User: The target is ubiquitin-related modifier 1 from leotiomyceta, a small ubiquitin-like protein: MHQVETVSAAPASLGSSDQDNATQQAPSLNIVVEFSGGLEMLFADRRRLQLTVPKSDDRGKPLTIAALIDHLCQHEMNDGRKDLFVLDGHLRPGILVLINDADWELEGEEAYEVQSGDNVLFVSTLHGG
The starting binder is a nanobody, numbered straight along its chain: QVQLVESGGGLVQPGGSLRLSCAASGFTFTEYNSSWVRQAPGEGFEWVSSINVDGIVLDGDSAKGRFTTSRDDAKNTLYLQMSNLQPEDTGVYYCATVPASPSRRNSTSWGQGTQVTVSS

Predicted starting complex, target first:
Amino acid sequence: MHQVETVSAAPASLGSSDQDNATQQAPSLNIVVEFSGGLEMLFADRRRLQLTVPKSDDRGKPLTIAALIDHLCQHEMNDGRKDLFVLDGHLRPGILVLINDADWELEGEEAYEVQSGDNVLFVSTLHGG
Amino acid sequence: QVQLVESGGGLVQPGGSLRLSCAASGFTFTEYNSSWVRQAPGEGFEWVSSINVDGIVLDGDSAKGRFTTSRDDAKNTLYLQMSNLQPEDTGVYYCATVPASPSRRNSTSWGQGTQVTVSS
């Protein structure tokens, strides 16, 4: 079966729901993630990803930047050099992070709770490009 | 304590040149990854270029062939030499630094930005 999230991800437009009874589907966020400074090579040279991700995990914990980073490593990264992005369970030092054009330090870093419509930019200085 | 000050922006005609400077105090560039980032009116940030602790430069698409990033360690200053400027290069240019050490202290520092306007 296709991860037919395409079918699951657009429930309100399936031709029957006018009240968008999203109670039948897990809430999701629509966000943009951008990679620059060579990081894009870990992601098949994709510089800009439009993602639909769960708003919370199975335990009801909200999607944080930390969880987003894990999602990126598990589902979007197609290069085995994970340590160029994540080191010891945290974002590798030397990577600049902007959340909606604000330094992530002002937003709570890995603990920031991601919102629909967010734009998250990661910048590094990886060689190879 | 840590401070970055950009300068060198201004109004220039298409095809012109500018050199932006980013003077640092409270730290040395040789311990940080540094980037030039710009923001055009009404748009998000665009990465321009980066220079790492070893002085290795990576250029974004907008910079290749036209902009040169360099660092003068004796003056503790980062430079962006821009040439052949076009109207789409208009925006506020920022320098930003992130510690490159294995420590998890992720203290990004930003300058105030310097305006570059390319217009006839």
């Amino acid at each position: 079966m296709h991860q037919v999230e395409t079918v699951s991800a657009a429930p309100a437009s399936l031709g029957s729901s006018d009240q968008d009874n999203a109670t039948q589907q897990a809430p999701s966020l629509n966000i943009v993630v951008e990679f620059s400074g060579g990081l894009e090579m870990l992601f098949a040279d994709r510089r800009r990803l439009q993602l639909t991700v769960p708003k919370s995990d199975d335990r009801g914990k909200p999607l944080t930047i930390a969880a987003l980073i894990d999602h990126l490593c598990q589902h979007e990264m197609n290069d085995g050099r994970k340590d160029l992005f994540v080191l010891d369970g945290h974002l590798r030092p030397g990577i600049l992070v902007l959340i909606n054009d604000a330094d992530w330090e002002l937003e709570g870093e890995e603990a920031y709770e991601v919102q629909s419509g967010d734009n998250v930019l990661f910048v590094s200085t990886l060689h190879g490009g | 304590q840590v401070q970055l000050v950009e300068s060198g922006g201004g109004l220039v005609q298409p095809g012109g040149s500018l050199r932006l400077s980013c003077a640092a105090s409270g730290f040395t560039f040789t311990e940080y990854n540094s980037s030039w980032v710009r923001q055009a009116p009404g748009e998000g940030f665009e990465w321009v270029s980066s220079i790492n602790v070893d002085g290795i430069v990576l250029d974004g698409d907008s910079a290749k062939g036209r902009f040169t990033t360099s660092r003068d360690d004796a003056k503790n200053t980062l430079y962006l030499q821009m040439s052949n400027l076009q109207p789409e290069d208009t925006g506020v240019y920022y320098c930003a630094t992130v510690p490159a050490s294995p420590s998890r202290r992720n203290s990004t520092s930003w300058g105030q930005g310097t305006q570059v306007t390319v217009s006839s």
Where does the binder sit?

Reply: On a mixed patch of the target. Its middle is greasy: L96 and L98 meet the binder's W110, and V123 meets W47. Beside it, the target's G94 pairs backbone to backbone with the binder's P99, while V98 packs over G94, I95 and L96. Binder CDR2 residues S50 and L58 lie against the target's T125, and L58 also reaches L126. Charge rings the patch: the target's R47 forms a salt bridge with binder D61, and its acids include D101, D103 and E105. The structures are computed models, and whether a swap helps or hurts is likewise calculated from interface scores, not tested by experiment.

User: Round one puts two swaps in CDR2, S50R+L58E. What happens?

Reply: The pair ranks far lower than the start, which remains the running best. S50 and L58 both pack on the target's T125, and L58 on L126 too. The model can't settle where the new side chains go. A likely reason is that two large charged groups replace uncharged ones that were nestled against the target; which does more harm is unknown.

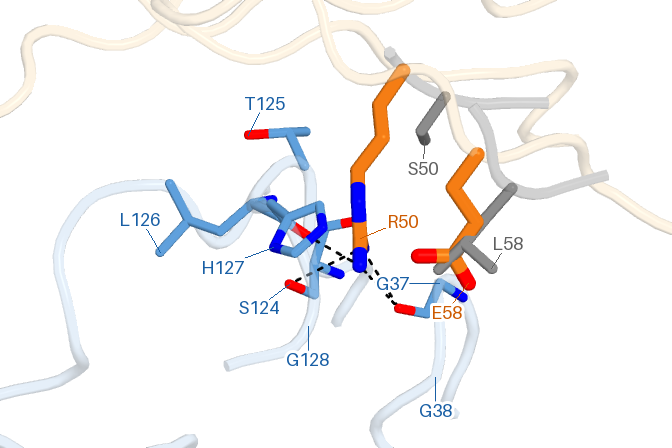
S50R+L58E near the target's G37, T125, L126 and H127, with old side chains gray, new ones orange and target residues blue. Only one of the repeated predictions is pictured each time, with dashes for its possible hydrogen bonds; a bond that most other predictions lack is treated as absent in the text.

User: Next is N33D+T108R, one swap in CDR1 and one in CDR3.

Reply: A predicted loss, so the start is kept. The N33 side chain hydrogen-bonds to the target's T125 and to the backbone of G94, and T108 packs on the target's D103. Neither replacement is placed with confidence. Arginine facing an acid looks attractive on charge alone, yet it doesn't rescue the pair. Perhaps the new negative charge at 33 suits that spot poorly, but the round can't separate the two.

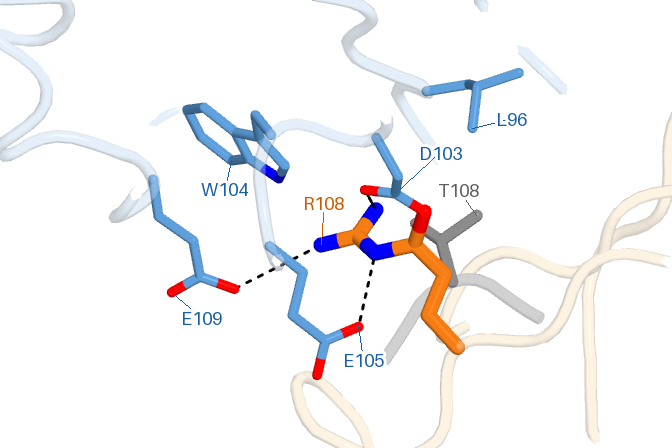
T108R beside the target's D103, W104, E105 and E109.

User: And S50D+S103Q, in CDR2 and CDR3?

Reply: This scores far below the running best, which doesn't change. S50 packs on the target's T125, whereas S103 has no steady partner there. The modelled pose of the pair is too uncertain to read new contacts from. Since position 103 had little to lose, the charge brought to 50 is the likelier problem, though that is only an inference.

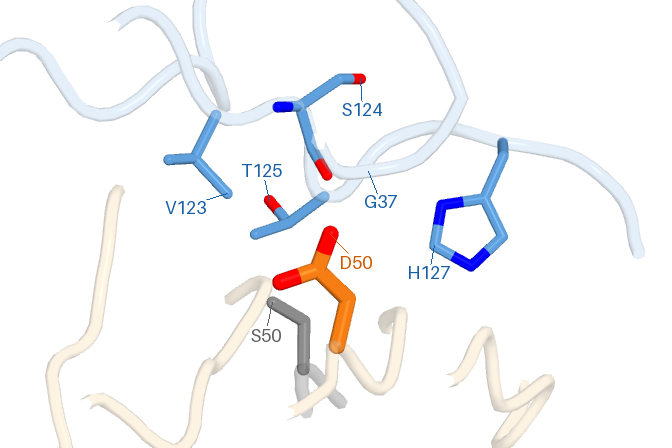
S50D near the target's V123, S124, T125 and H127.

User: Now two swaps in CDR3, V98Y+T108S.

Reply: Computed to be strongly unfavorable, and set aside. V98 packs on the target's G94, I95 and L96, while T108 packs on D103. The variant has no dependable placement. Tyrosine is much bulkier than valine and may not fit there; serine is only slightly smaller than threonine. The pair alone can't prove which matters.

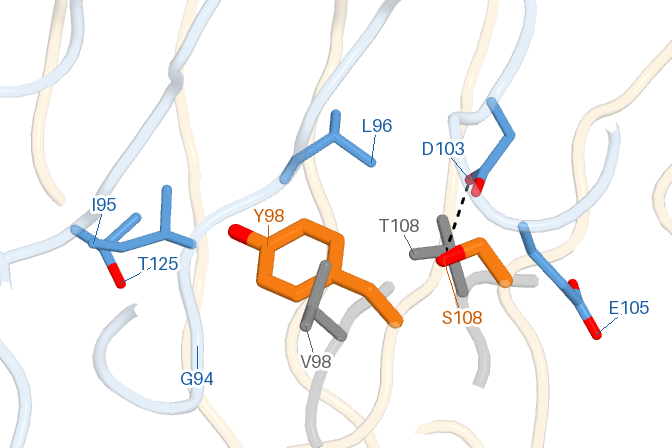
V98Y+T108S around the target's G94, I95, L96 and D103.

User: Try N52L+S103G, again CDR2 with CDR3.

Reply: It ranks lower, and the start stays in place. N52 makes only slight contact with the target's T125 and H127, and S103 makes none that lasts. The new side chains can't be located reliably. Leucine gives up asparagine's polarity near two residues that can hydrogen-bond, which may count against it, but the contacts being lost are too thin to explain the result fully.

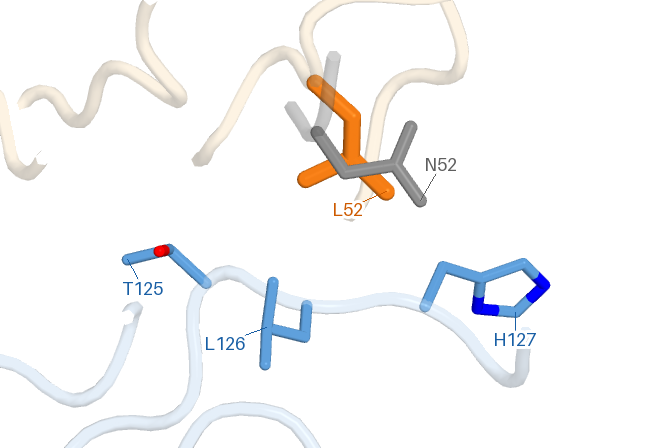
N52L near the target's T125, L126 and H127.

User: What about S50Y+T108S? Tyrosine is at least uncharged.

Reply: The pair is expected to hurt badly, so nothing is carried forward. S50 packs on the target's T125 and T108 on its D103, and again the modelling gives no trustworthy arrangement for the replacements. Size may be the trouble at 50: a large ring stands in for one of the smallest side chains.

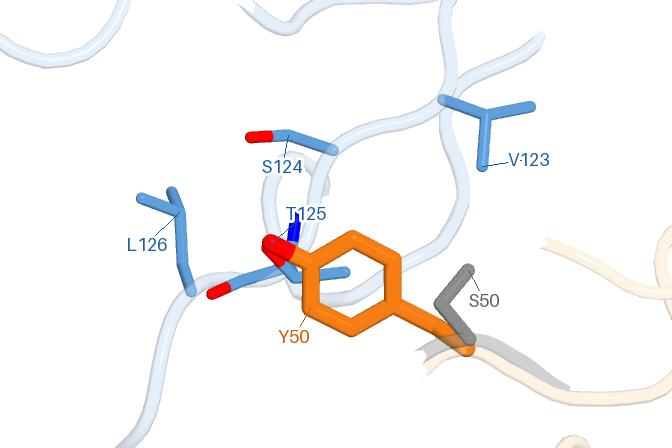
S50Y laid onto the earlier design's pose, near the target's V123, S124, T125 and L126.

User: P99S+P102L, both in CDR3?

Reply: A predicted gain: both swaps are carried forward into a new running best. S99 keeps the backbone pairing with the target's G94. At 102, proline only grazed the target's P93, while leucine packs on both P93 and L87, a sensible match of greasy surfaces. Elsewhere, the binder's N106 now hydrogen-bonds to the backbone of G94, and T108 to D103. The swaps came together, so the credit can't be divided.

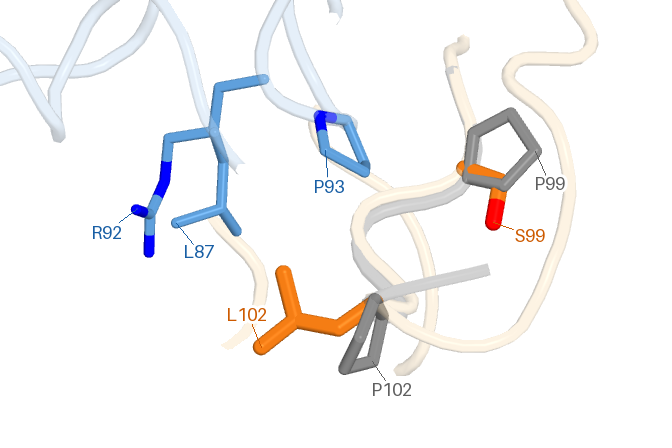
P99S+P102L beside the target's L87, R92 and P93.

User: Does L102Y change that new contact?

Reply: The score is about level, so leucine stays. Y102 packs on the same target residues, L87 and P93, which suggests that an aromatic ring can cover this greasy spot as well as leucine does. Nearby, the binder's N106 trades its bond to the backbone of G94 for bonds to the backbones of R92 and I95, with no clear net benefit.

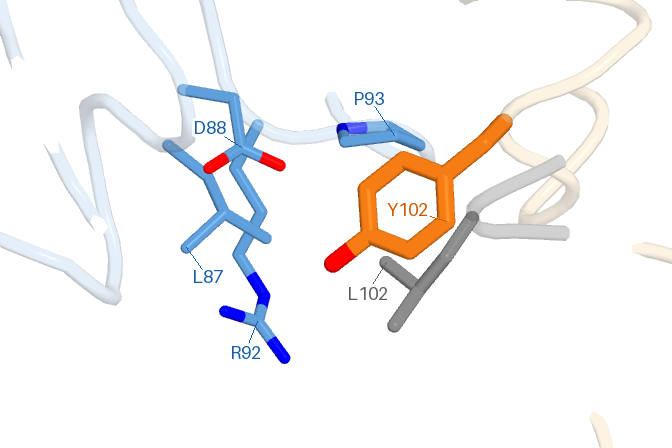
L102Y against the target's L87, D88, R92 and P93.

User: Then V98Y by itself.

Reply: On its own it still ranks far lower, and V98 is retained. In the running best, V98 packs on the target's G94 and I95; the tyrosine gets no reliable position. With no partner swap to blame, the predicted harm belongs to this change, probably because the ring is too big for the space valine fills.

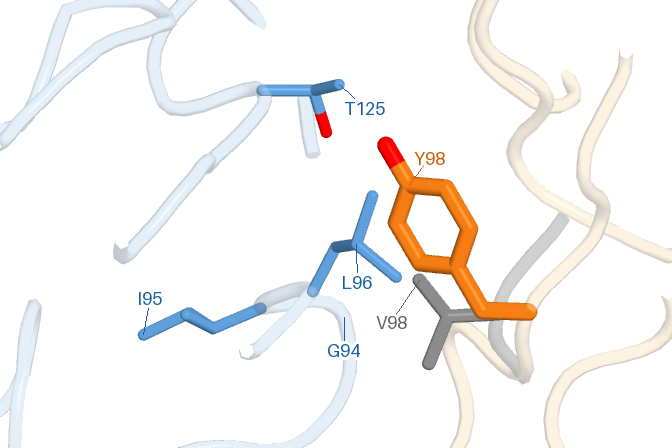
V98Y near the target's G94, I95, L96 and T125.

User: I56L, in CDR2?

Reply: Essentially no change, so I56 remains. The isoleucine has no steady contact with the target, while L56 packs on H127 and forms a hydrogen bond to it through its own backbone. The contacts don't explain why those additions bring no predicted benefit. The two side chains are similar in size and greasiness, so a near tie is at least plausible.

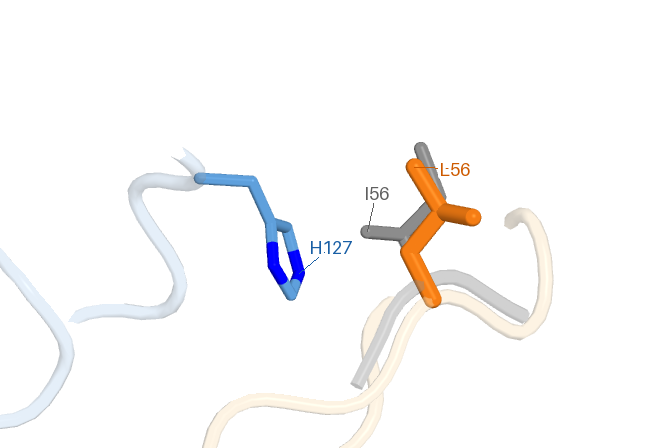
I56L beside the target's H127.

User: N52L returns, now with a CDR3 partner: N52L+S99K.

Reply: The pair falls far below the running best and is dropped. N52 packs on the target's T125, and S99 holds the backbone pairing with G94. Neither new residue is modelled with confidence. Lysine puts a long, charged chain where a small one sat, which may disturb that close pairing, but leucine at 52 could share the blame.

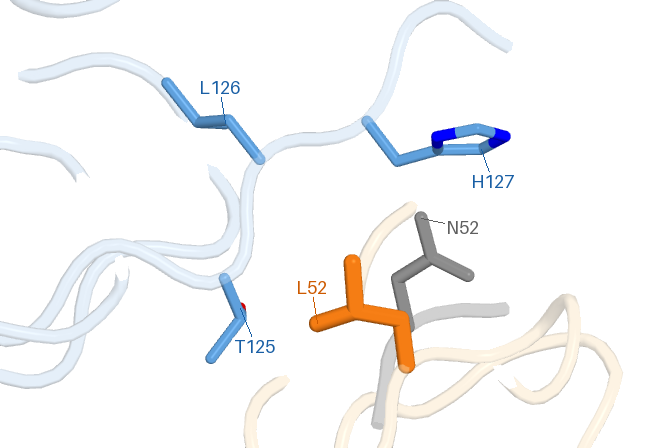
N52L near the target's T125, L126 and H127.

User: And I56S+L58D, both in CDR2?

Reply: Computed to be unfavorable; neither is kept. S56 merely grazes the target's H127. L58 had packed on T125 and H127, but D58 holds only T125. The binder's N52 gains a hydrogen bond to T125, while N106 loses its bond to the backbone of G94. An acid is a poor stand-in for a greasy side chain, a likely part of the loss.

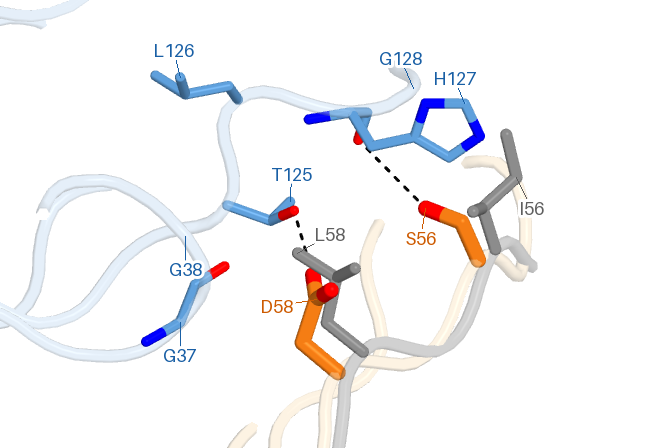
I56S+L58D near the target's G37, T125, L126 and H127.

User: Next, N106H alone in CDR3.

Reply: It scores above the running best and is carried forward. N106 had hydrogen-bonded to the backbone of the target's G94; H106 gives that up and packs on W104 instead. Aromatic against aromatic is a reasonable explanation, and here the predicted gain belongs to one swap.

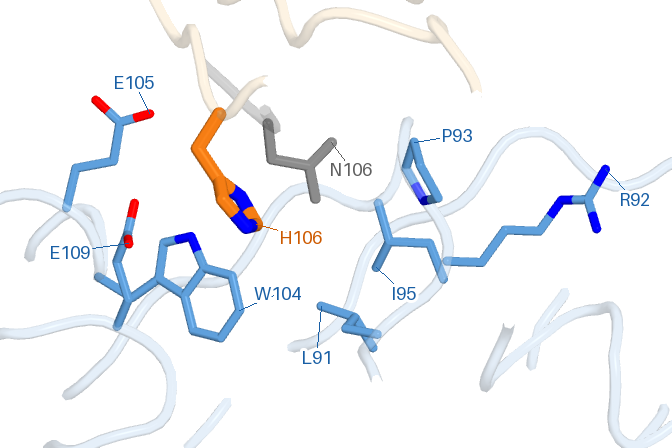
N106H near the target's P93, I95, W104 and E105.

User: S34H+A100P, in CDR1 and CDR3?

Reply: A large predicted gain, and both swaps join the running best. Directly, they do little: H34 has no steady contact with the target, just like S34, and P100 still only skims P93 and G94, now with L126. The shifts lie elsewhere. The binder's N33 bonds to the backbone of T125 instead of G94, Q39 to D101, and N52 to the backbone of H127. F45 loses a backbone bond to D101, and L58 its packing on L126. Proline's stiffness may steady the loop, but the contacts don't show which swap matters.

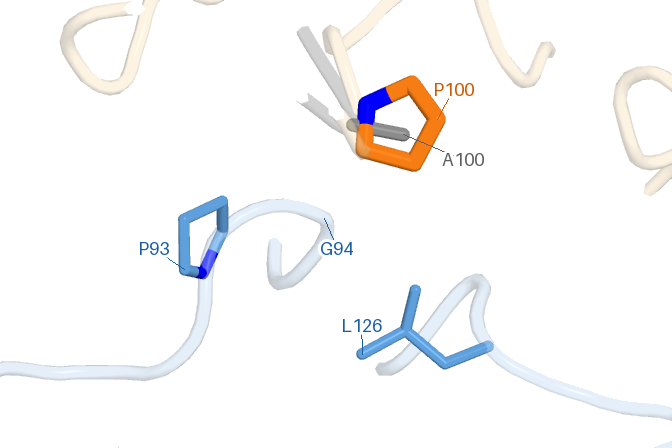
A100P beside the target's P93, G94 and L126.

User: S107R, also in CDR3?

Reply: No real difference, so S107 is kept. Both the serine and the arginine only brush the target's E105. Opposite charges should attract, but without a firm contact there is little reason to expect a benefit.

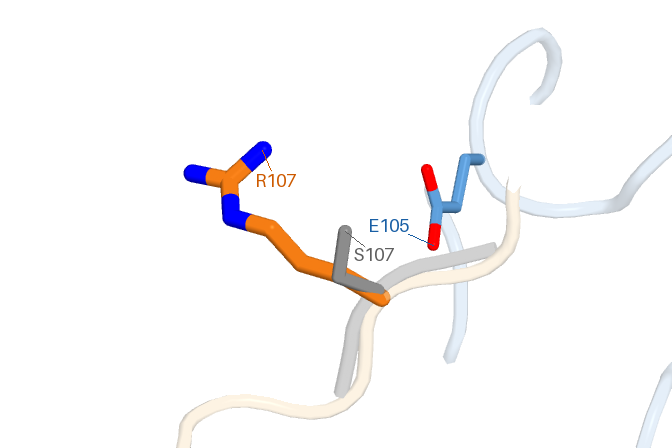
S107R near the target's E105.

User: And H34M+I56S?

Reply: The pair ranks far lower and is rejected. In the running best, I56 packs on the target's H127 and bonds to it through its backbone; H34 doesn't touch the target steadily. The variant's placement is unclear. Serine is probably too small to replace isoleucine's packing, while any effect of methionine remains unexplained.

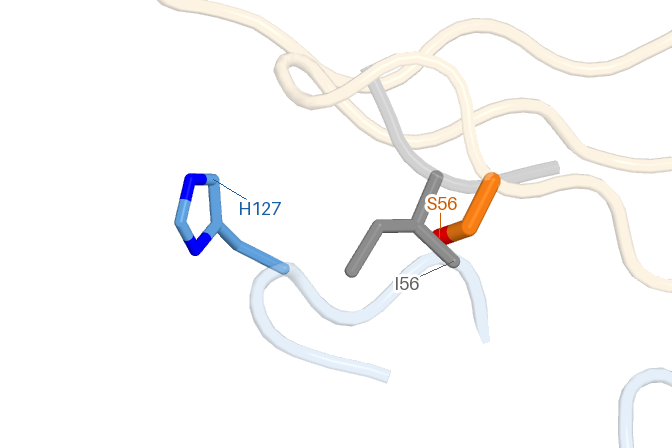
I56S beside the target's H127.

User: Which design comes out on top overall?

Reply: The one carrying S34H, P99S, A100P, P102L and N106H, predicted to be far better than the start. Its sequence is: QVQLVESGGGLVQPGGSLRLSCAASGFTFTEYNHSWVRQAPGEGFEWVSSINVDGIVLDGDSAKGRFTTSRDDAKNTLYLQMSNLQPEDTGVYYCATVSPSLSRRHSTSWGQGTQVTVSS

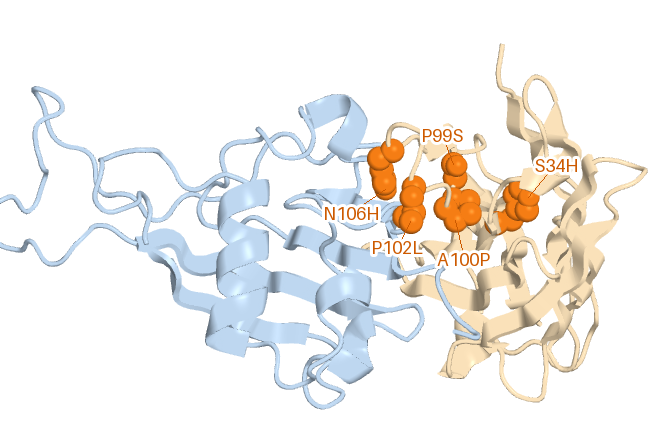
The whole final complex, with the target pale blue, the binder pale orange and the changed side chains as orange spheres.

User: So what does this target want from a binder?

Reply: The predictions favor a greasy core with close-fitting, mostly uncharged loops around it. The binder's W47, F45 and W110 cover the target's V123, L98 and neighbors, and D61 pairs with R47; none of these was varied, so keeping them is the cautious choice.

In CDR3, position 98 wants a compact greasy side chain: tyrosine alone is predicted to do great harm. Position 99 suits a small residue that keeps the backbone pairing with the target's G94. Position 102 favors leucine or tyrosine against L87 and P93, and 106 favors histidine, which packs on P93 in the final model. H34 and P100 are worth keeping together, since their effects were never separated.

In CDR2, small, uncharged serine looks safest at 50, because arginine, aspartate and tyrosine all appear in heavily losing pairs. Polar asparagine at 52 and greasy residues at 56 and 58 also look preferable, though the evidence again comes from pairs, apart from leucine matching isoleucine at 56. N33, which bonds to T125, is best left alone for the same guarded reason.

Above all, avoid adding charge or bulk where the fit is already close. Even an arginine near the target's acids earns no predicted gain, at 107 alone or at 108 in a pair.